Designing a minibinder against a Streptomyces DUF2690 protein

The target, a DUF2690 domain-containing protein from an unclassified Streptomyces (possibly just one domain of it): VAVSRWVMVSGRGAQRIASGLRPDTITQRETATGAWVELRHSRICGTTWARMWGGRIGDRIEFVVPGRAGSAHAAEVGNAVEADTYVYTMMAVTAPGTAVRACFLPAGTDTGKRECFDGRVT

The starting binder, 93 residues long: MKENYEFYVEDQESMMLMVYDLLGLLKKLKKKGKKFTVDATFKIPDKYVKLAIKLFSENSPELLKGYKIEYSKKSYNKDGIDYVDLKIKITPK

Predicted complex (target, then binder):
Amino acid sequence: VAVSRWVMVSGRGAQRIASGLRPDTITQRETATGAWVELRHSRICGTTWARMWGGRIGDRIEFVVPGRAGSAHAAEVGNAVEADTYVYTMMAVTAPGTAVRACFLPAGTDTGKRECFDGRVT
Amino acid sequence: MKENYEFYVEDQESMMLMVYDLLGLLKKLKKKGKKFTVDATFKIPDKYVKLAIKLFSENSPELLKGYKIEYSKKSYNKDGIDYVDLKIKITPK
Repeated sequence: VAVSRWVMVSGRGAQRIASGLRPDTITQRETATGAWVELRHSRICGTTWARMWGGRIGDRIEFVVPGRAGSAHAAEVGNAVEADTYVYTMMAVTAPGTAVRACFLPAGTDTGKRECFDGRVT
Repeated sequence: MKENYEFYVEDQESMMLMVYDLLGLLKKLKKKGKKFTVDATFKIPDKYVKLAIKLFSENSPELLKGYKIEYSKKSYNKDGIDYVDLKIKITPK
């Protein structure tokens, strides 16, 4: 994964290359269908989200902060390219100690067996 | 005060983090209480441009009350990949 760099320019302007914005994985799980779902956190930005790799077209992930209205974010594998790469939910602002949840929802005619797991922001 | 920022990213996660980093910087500027102007440039693959704008526009209305937000873009191709210089310019109304 390429990482941008900040370049500071003197005077009234500044250019930033965001080195050091690399997030941590809080926890991760392999799903029954072989996809991997991760809870990701950036201490610098104060945000948390979910990502998935190894999904099939139509597989979805959800991210939520339990107990916070309007916190749910979802993402779906929409095509073959996304099935070969990471798919990400949008981020939520989270303080240290916040409980967070990711869920995997398999595509197709499966019974909709939802696989959820929790993490806690550090 | 006038600030210029340039963000160079190649994947979606990094793009999202850079947008949130910009929002965090804007929060700090707002707390200082002085009017400010910010010109931020994201150098990103074209496929992330809509998401970057969506992410910024959804998270900025309350923060930037009293400010005008202008978006512009300039496309180019590098190594077979379509890139965009997405500028977000924030000025007092």

The site combines an exposed stretch near the target's N terminus, a hydrophobic patch formed by P23, C45, W49, Y88, M90 and M91, and the charged pair R40 and R51. At the start, the binder lays its first strand near the N-terminal stretch and its first helix across the patch, while its second helix reaches the target's M90. Nothing here has been tested at the bench: the structures and every effect on binding are a model's predictions. Each design is made from the best design so far and compared with it.

1. The first design swaps E to R at position 6 and E to D at position 13. The binder's E6 hydrogen-bonds to the target's Q15, while E13 forms salt bridges with the target's R40 and R51, hydrogen-bonds to W49 and lies against W49 and Y88. The calculation disfavors the pair, and the model cannot place the binder reliably. A shorter acid may fall short of the arginines, but the charge reversal at position 6 could also contribute.

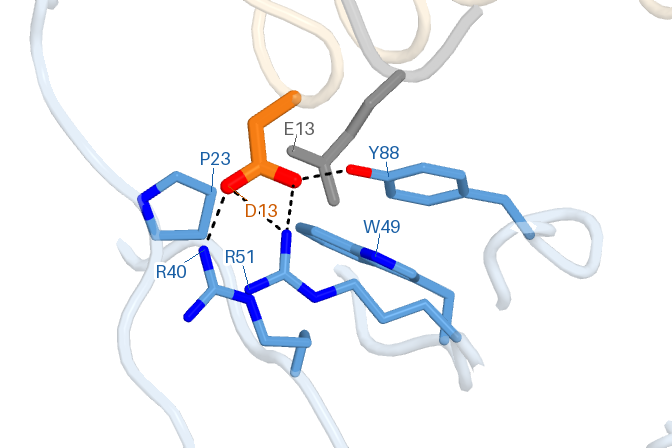
E to D at position 13 near the target's R40, W49, R51 and Y88, with the old side chain gray, the new one orange and target residues blue. The close-ups each come from a single predicted structure, whose polar contacts are dashed; only those that persist from model to model count as bonds in the text.

2. Next comes D to N at position 21, where the aspartate in the first helix forms a salt bridge with the target's R16. The calculation is indifferent, so the starting design stays. The binder shifts, N21 just grazes the target's C45, and the binder's Y8 comes to rest on the target's V7. The salt bridge appears dispensable.

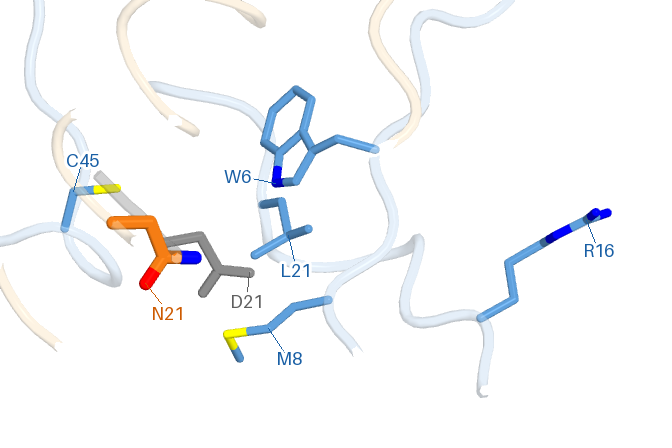
D to N at position 21, with the target's R16, L21 and C45.

3. This design swaps L to K at position 55, a second-helix leucine that leans on the target's M90. It is disfavored, and no dependable binding arrangement emerges. Lysine probably suits a methionine neighbor poorly, since its charged tip would rather stay in water.

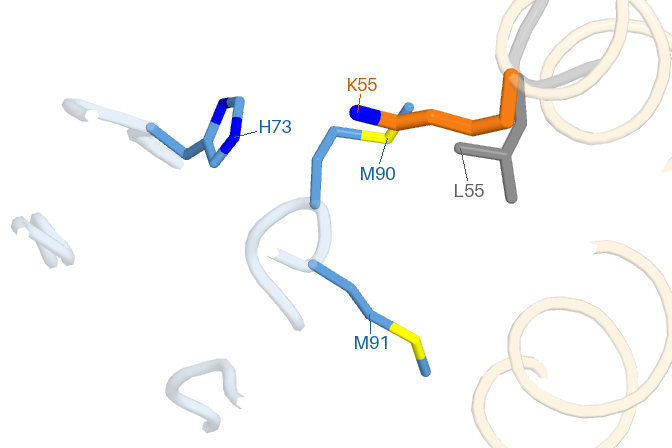
L to K at position 55, overlaid on the earlier pose beside the target's M90 and M91.

4. Two swaps come together: Y to W at position 5 and L to K at position 25. The binder's Y5 rests on the target's W6, and L25 has no consistent partner. The predicted result is about even, and neither swap is kept. In a shifted pose, W5 meets the target's M8, K25 stays free, and the binder's D21 loses its salt bridge. One hydrophobic contact seems to have been traded for another.

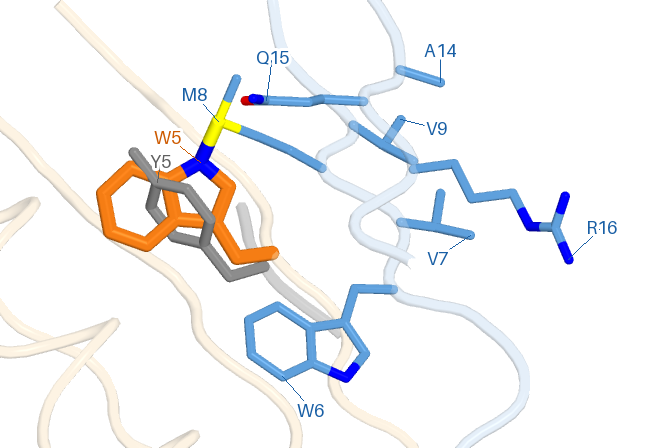
Y to W at position 5, with the target's W6, V7 and M8.

5. Here the swaps are E to R at position 3 and M to P at position 18. The binder's E3 has no lasting hold on the target, while M18 sits against the target's W6. The calculation strongly disfavors this design and leaves its placement uncertain. Proline is the likelier culprit, because it lacks the backbone NH that a helix needs, though the swaps are not tested apart.

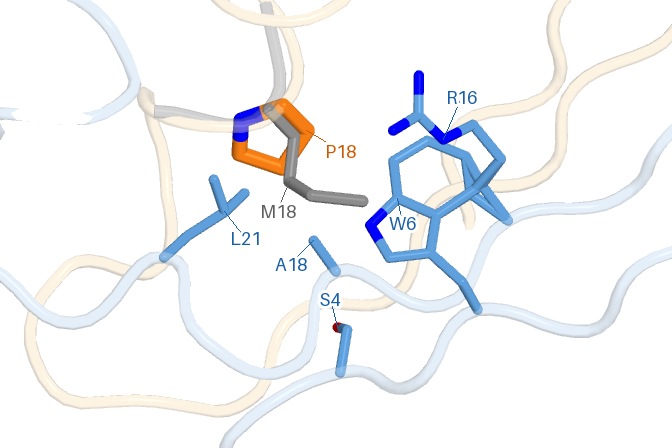
M to P at position 18, overlaid on the earlier pose near the target's W6 and L21.

6. The swap is N to M at position 4, where the binder's asparagine touches the target's G13 and makes a backbone hydrogen bond with A14. The design comes out level and is set aside. The pose moves, and position 4 now pairs with the backbone of the target's M8. The binder's M16 leaves the target's Y88, and the salt bridge from position 21 goes too. The strand apparently has more than one comparable way to lie.

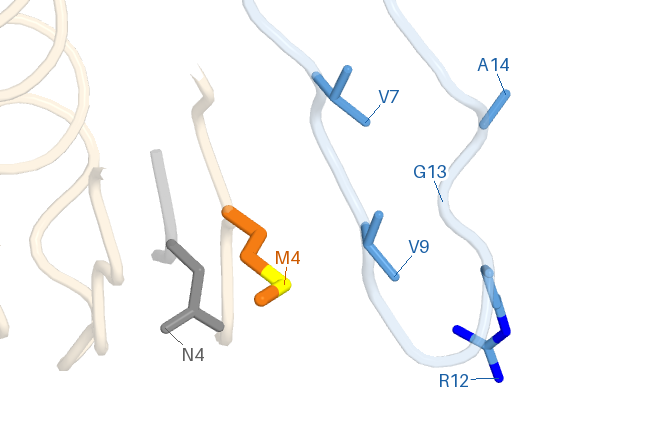
N to M at position 4, with the target's V7, V9, G13 and A14.

7. This design combines E to Q at position 6, Y to A at position 8, L to A at position 25 and E to P at position 58. The binder's E6 hydrogen-bonds to the target's Q15, Y8 brushes the target's S4 and R5, and the other two make no regular contact. The set is disfavored by the calculation, which finds no convincing complex. A proline in the second helix or the loss of two bulky side chains could unsettle the fold, but no single swap can be blamed.

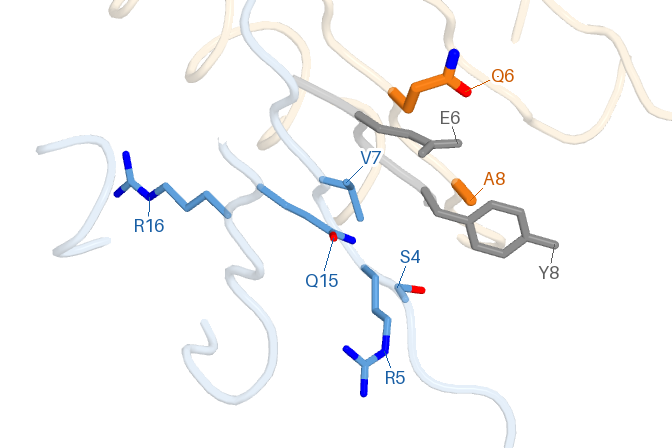
E to Q at position 6 and Y to A at position 8, with the target's S4, R5 and Q15.

8. Position 21 changes again, with D to H replacing the aspartate that pairs with the target's R16. The calculation favors it, and it becomes the best design so far. The binder shifts, and H21 only skims the target's C45. Asparagine also removed the charge and skimmed C45, without any gain, so these contacts do not explain histidine's advantage.

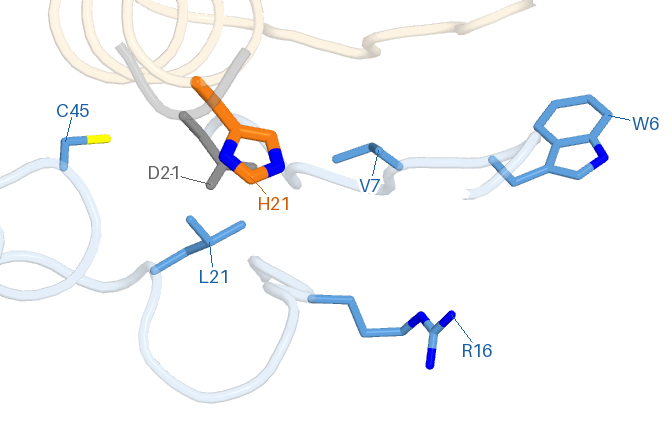
D to H at position 21, with the target's R16, L21 and C45.

9. Now the swaps are Y to N at position 8 and E to D at position 13. In the current pose, the binder's Y8 lightly touches the target's strand from W6 to S10, and E13 still engages the target's R40, R51, W49 and Y88. This pair is heavily disfavored, with no trustworthy pose. Suspicion falls on D13, shared with design 1, although asparagine is also a poor strand former.

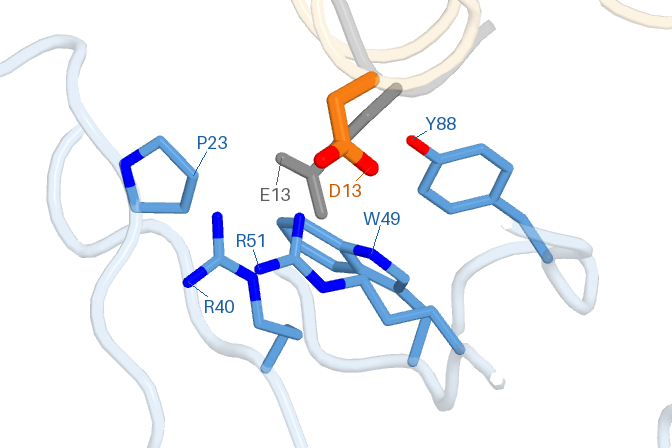
E to D at position 13, overlaid on the earlier pose among the target's R40, W49, R51 and Y88.

10. This design swaps L to Y at position 17, where the leucine nestles among the target's P23, C45, W49 and M91. The calculation comes down strongly against it and cannot settle on a complex. The pocket is probably too tight for a rigid aromatic ring, and the hydroxyl may be unwelcome as well.

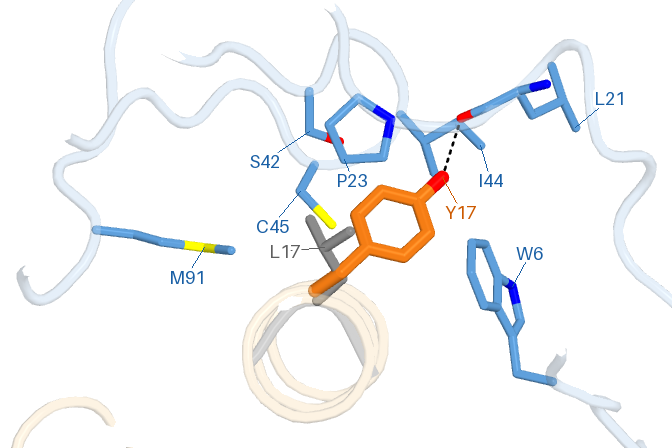
L to Y at position 17, with the target's P23, C45 and M91.

11. The swaps are F to A at position 7 and E to K at position 10. The binder's F7 only grazes the target's V7, and E10 does the same to R12. The pair is favored, and both carry forward. A7 lightly touches the target's W6 and V7, and K10 has no fixed partner. The binder's H21 gains contact with the target's L21, while M16 loses the target's Y88 and Y20 loses a hydrogen bond to the M91 backbone. This mixed balance offers no clear reason for the gain.

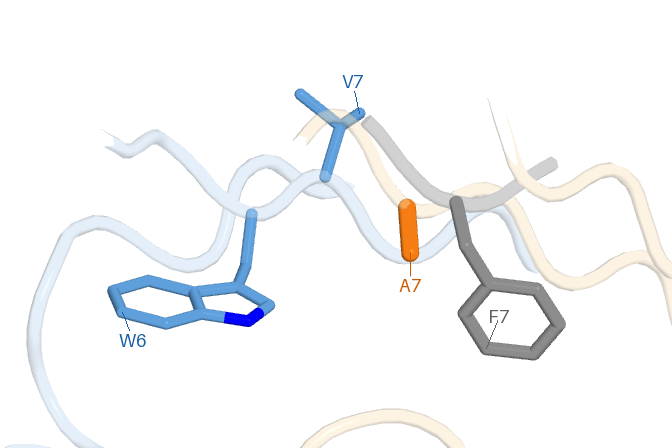
F to A at position 7, with the target's W6 and V7.

12. Next is E to K at position 6, whose backbone now hydrogen-bonds to that of the target's V7. The calculation shows no real preference, so the glutamate stays. K6 lies against the target's W6. Charge seems to matter little here, as expected of a position that was binding through its backbone.

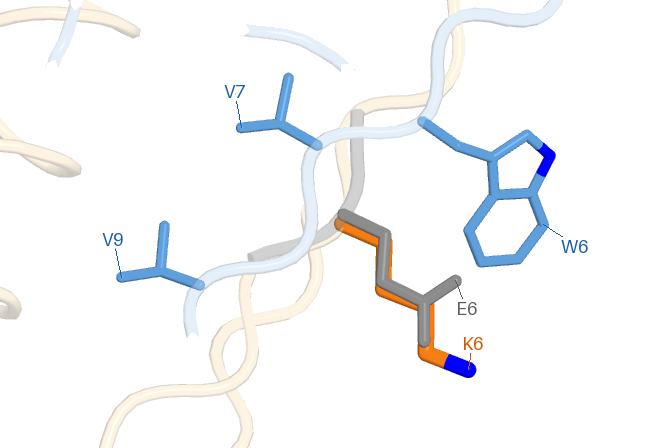
E to K at position 6, with the target's W6, V7 and V9.

13. The swap is L to F at position 17, again in the pocket lined by the target's P23, C45, W49 and M91. It is strongly disfavored, and the binder's position becomes uncertain. Phenylalanine has no hydroxyl, so the problem it shares with tyrosine is most likely the ring's size and shape.

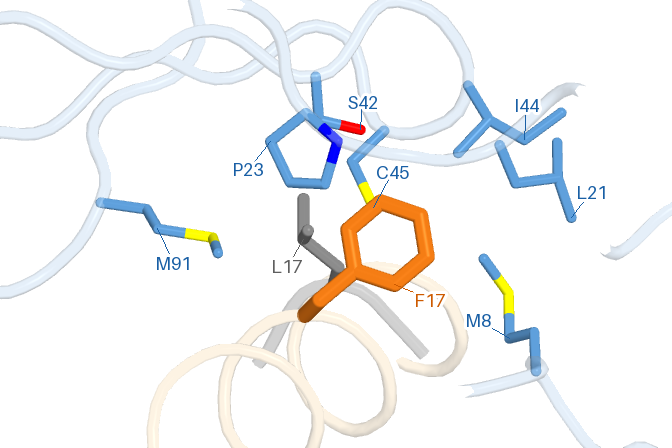
L to F at position 17, with the target's P23, C45 and M91.

14. This design makes E to D at position 13 alone, changing the residue that bridges the target's R40 and R51 and hydrogen-bonds to W49. The calculation disfavors it by a wide margin and yields no credible pose. Aspartate keeps the charge but is one methylene shorter, so reach probably matters, perhaps along with its weaker taste for helices. This swap could account for designs 1 and 9 as well.

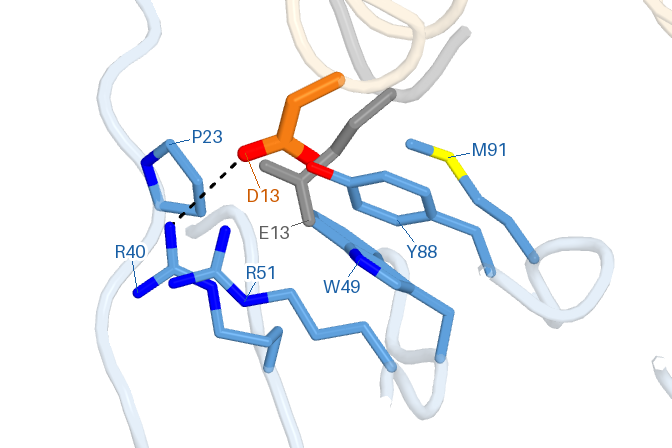
E to D at position 13, with the target's R40, W49, R51 and Y88.

15. Here the swap is D to V at position 11, a loop residue with no sustained target contact. The design is disfavored. V11 touches the target's V3, but the binder sits in a different pose. The new hydrophobic contact may draw it into a poorer arrangement, or the aspartate may help shape the loop into the first helix.

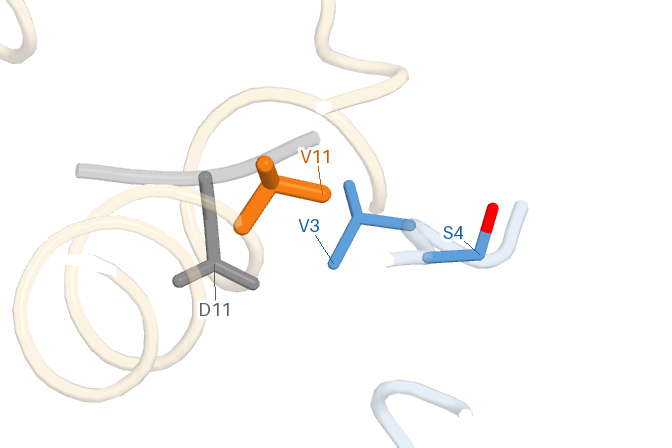
D to V at position 11, with the target's V3 and S4.

16. This design swaps M to S at position 18, where the methionine now lies against the target's L21. The calculation favors the change, making this the best design so far. S18 makes only faint contact with the target's M8. The binder's E3 gains hydrogen bonds to the target's S4, while E6 loses its backbone bond to V7. A small side chain may give the target's N-terminal stretch room to settle, provided it spares the helix, as proline probably does not.

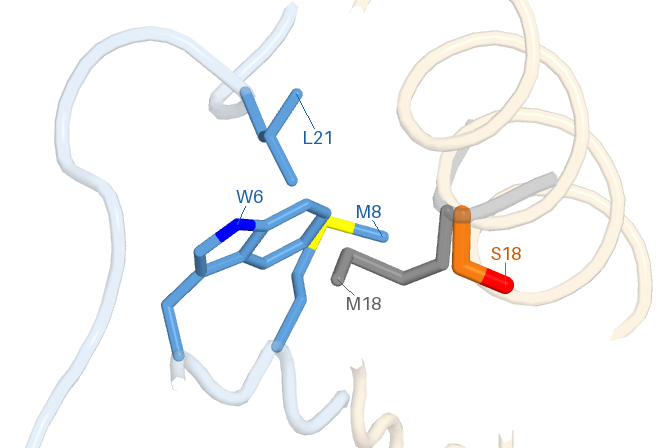
M to S at position 18, with the target's W6, M8 and L21.

17. The swaps are Y to E at position 8, M to Q at position 16, L to M at position 51 and K to T at position 87. The binder's Y8 pairs with the backbone of the target's M8 and touches V9. The binder's M16 covers the target's M90 and M91, L51 meets M90, and K87 has no steady partner. The combination is favored, and all four are kept. Q16 retains the methionine contacts and adds hydrogen bonds to the backbone of the target's T89 and M91. M51 still meets M90, and T87 stays clear. The binder's strand slides: E8 pairs with the target's R5, E6 regains V7 and N4 touches V9, while E3 and N4 give up their bonds to S4. Both the glutamine's bonds and the new strand register are plausible reasons, but neither is isolated.

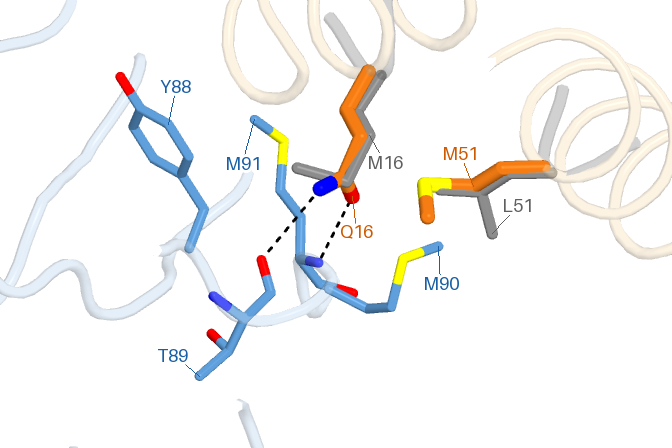
M to Q at position 16 and L to M at position 51, with the target's T89, M90 and M91.

18. This design combines D to S at position 11, S to K at position 14, Y to R at position 20 and L to A at position 55. The binder's D11 brushes the target's V1 and Y88, and S14 brushes V1 and S4. Y20 spreads over the target's C45, T47, M91 and V93, and L55 rests on M90. The calculation strongly disfavors the set and gives no reliable placement. Losing hydrophobic cover at positions 20 and 55 is a likely cause, in keeping with design 3, though the other swaps may share the blame.

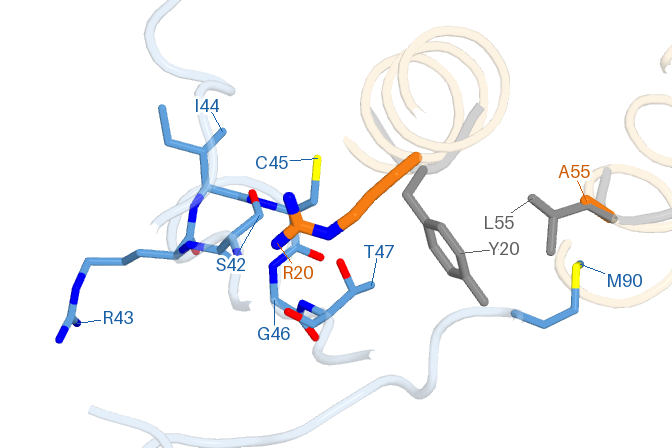
Y to R at position 20 and L to A at position 55, overlaid on the earlier pose near the target's C45, T47 and M90.

The best design overall is design 17, which the calculation favors greatly over the start, with a confidently modelled interface. It carries the swaps from designs 8, 11, 16 and 17.

Its sequence: MKENYEAEVKDQESMQLSVYHLLGLLKKLKKKGKKFTVDATFKIPDKYVKMAIKLFSENSPELLKGYKIEYSKKSYNKDGIDYVDLTIKITPK

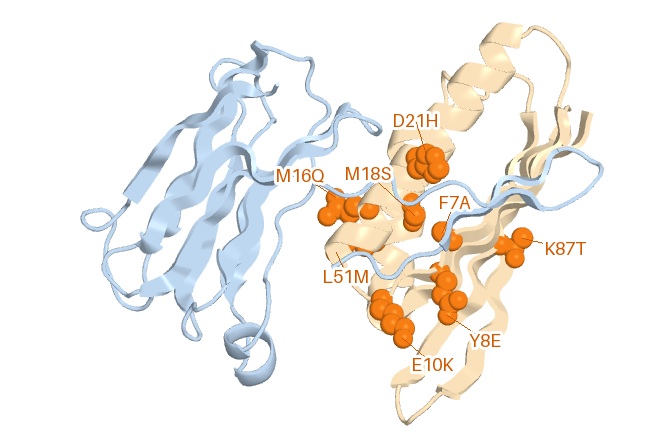
The final complex, with the target pale blue, the binder pale orange and side chains that differ from the start as orange spheres.

For this target, the predictions favor a binder anchored by its first helix. Position 13 wants glutamate, long enough to reach the target's R40, R51 and W49. Position 17 wants leucine's compact, branched shape in the pocket of P23, C45, W49 and M91. The best design also has tyrosine at position 20 over the target's C45, T47, M91 and V93, and glutamine at position 16 bonding to the backbone of T89 and M91, though neither position was varied alone. Serine is favored over methionine at position 18, and histidine over aspartate at position 21.

Around that anchor, the predictions favor hydrophobic side chains at binder positions 51 and 55 against the target's M90. They also favor a first strand whose positions 2, 4, 6 and 8 pair with the backbone of the target's G11, V9, V7 and R5, where side-chain identity seems to matter less. They argue against aspartate at position 13, aromatic rings at 17, lysine at 55 and valine at 11, and more tentatively against proline in either helix.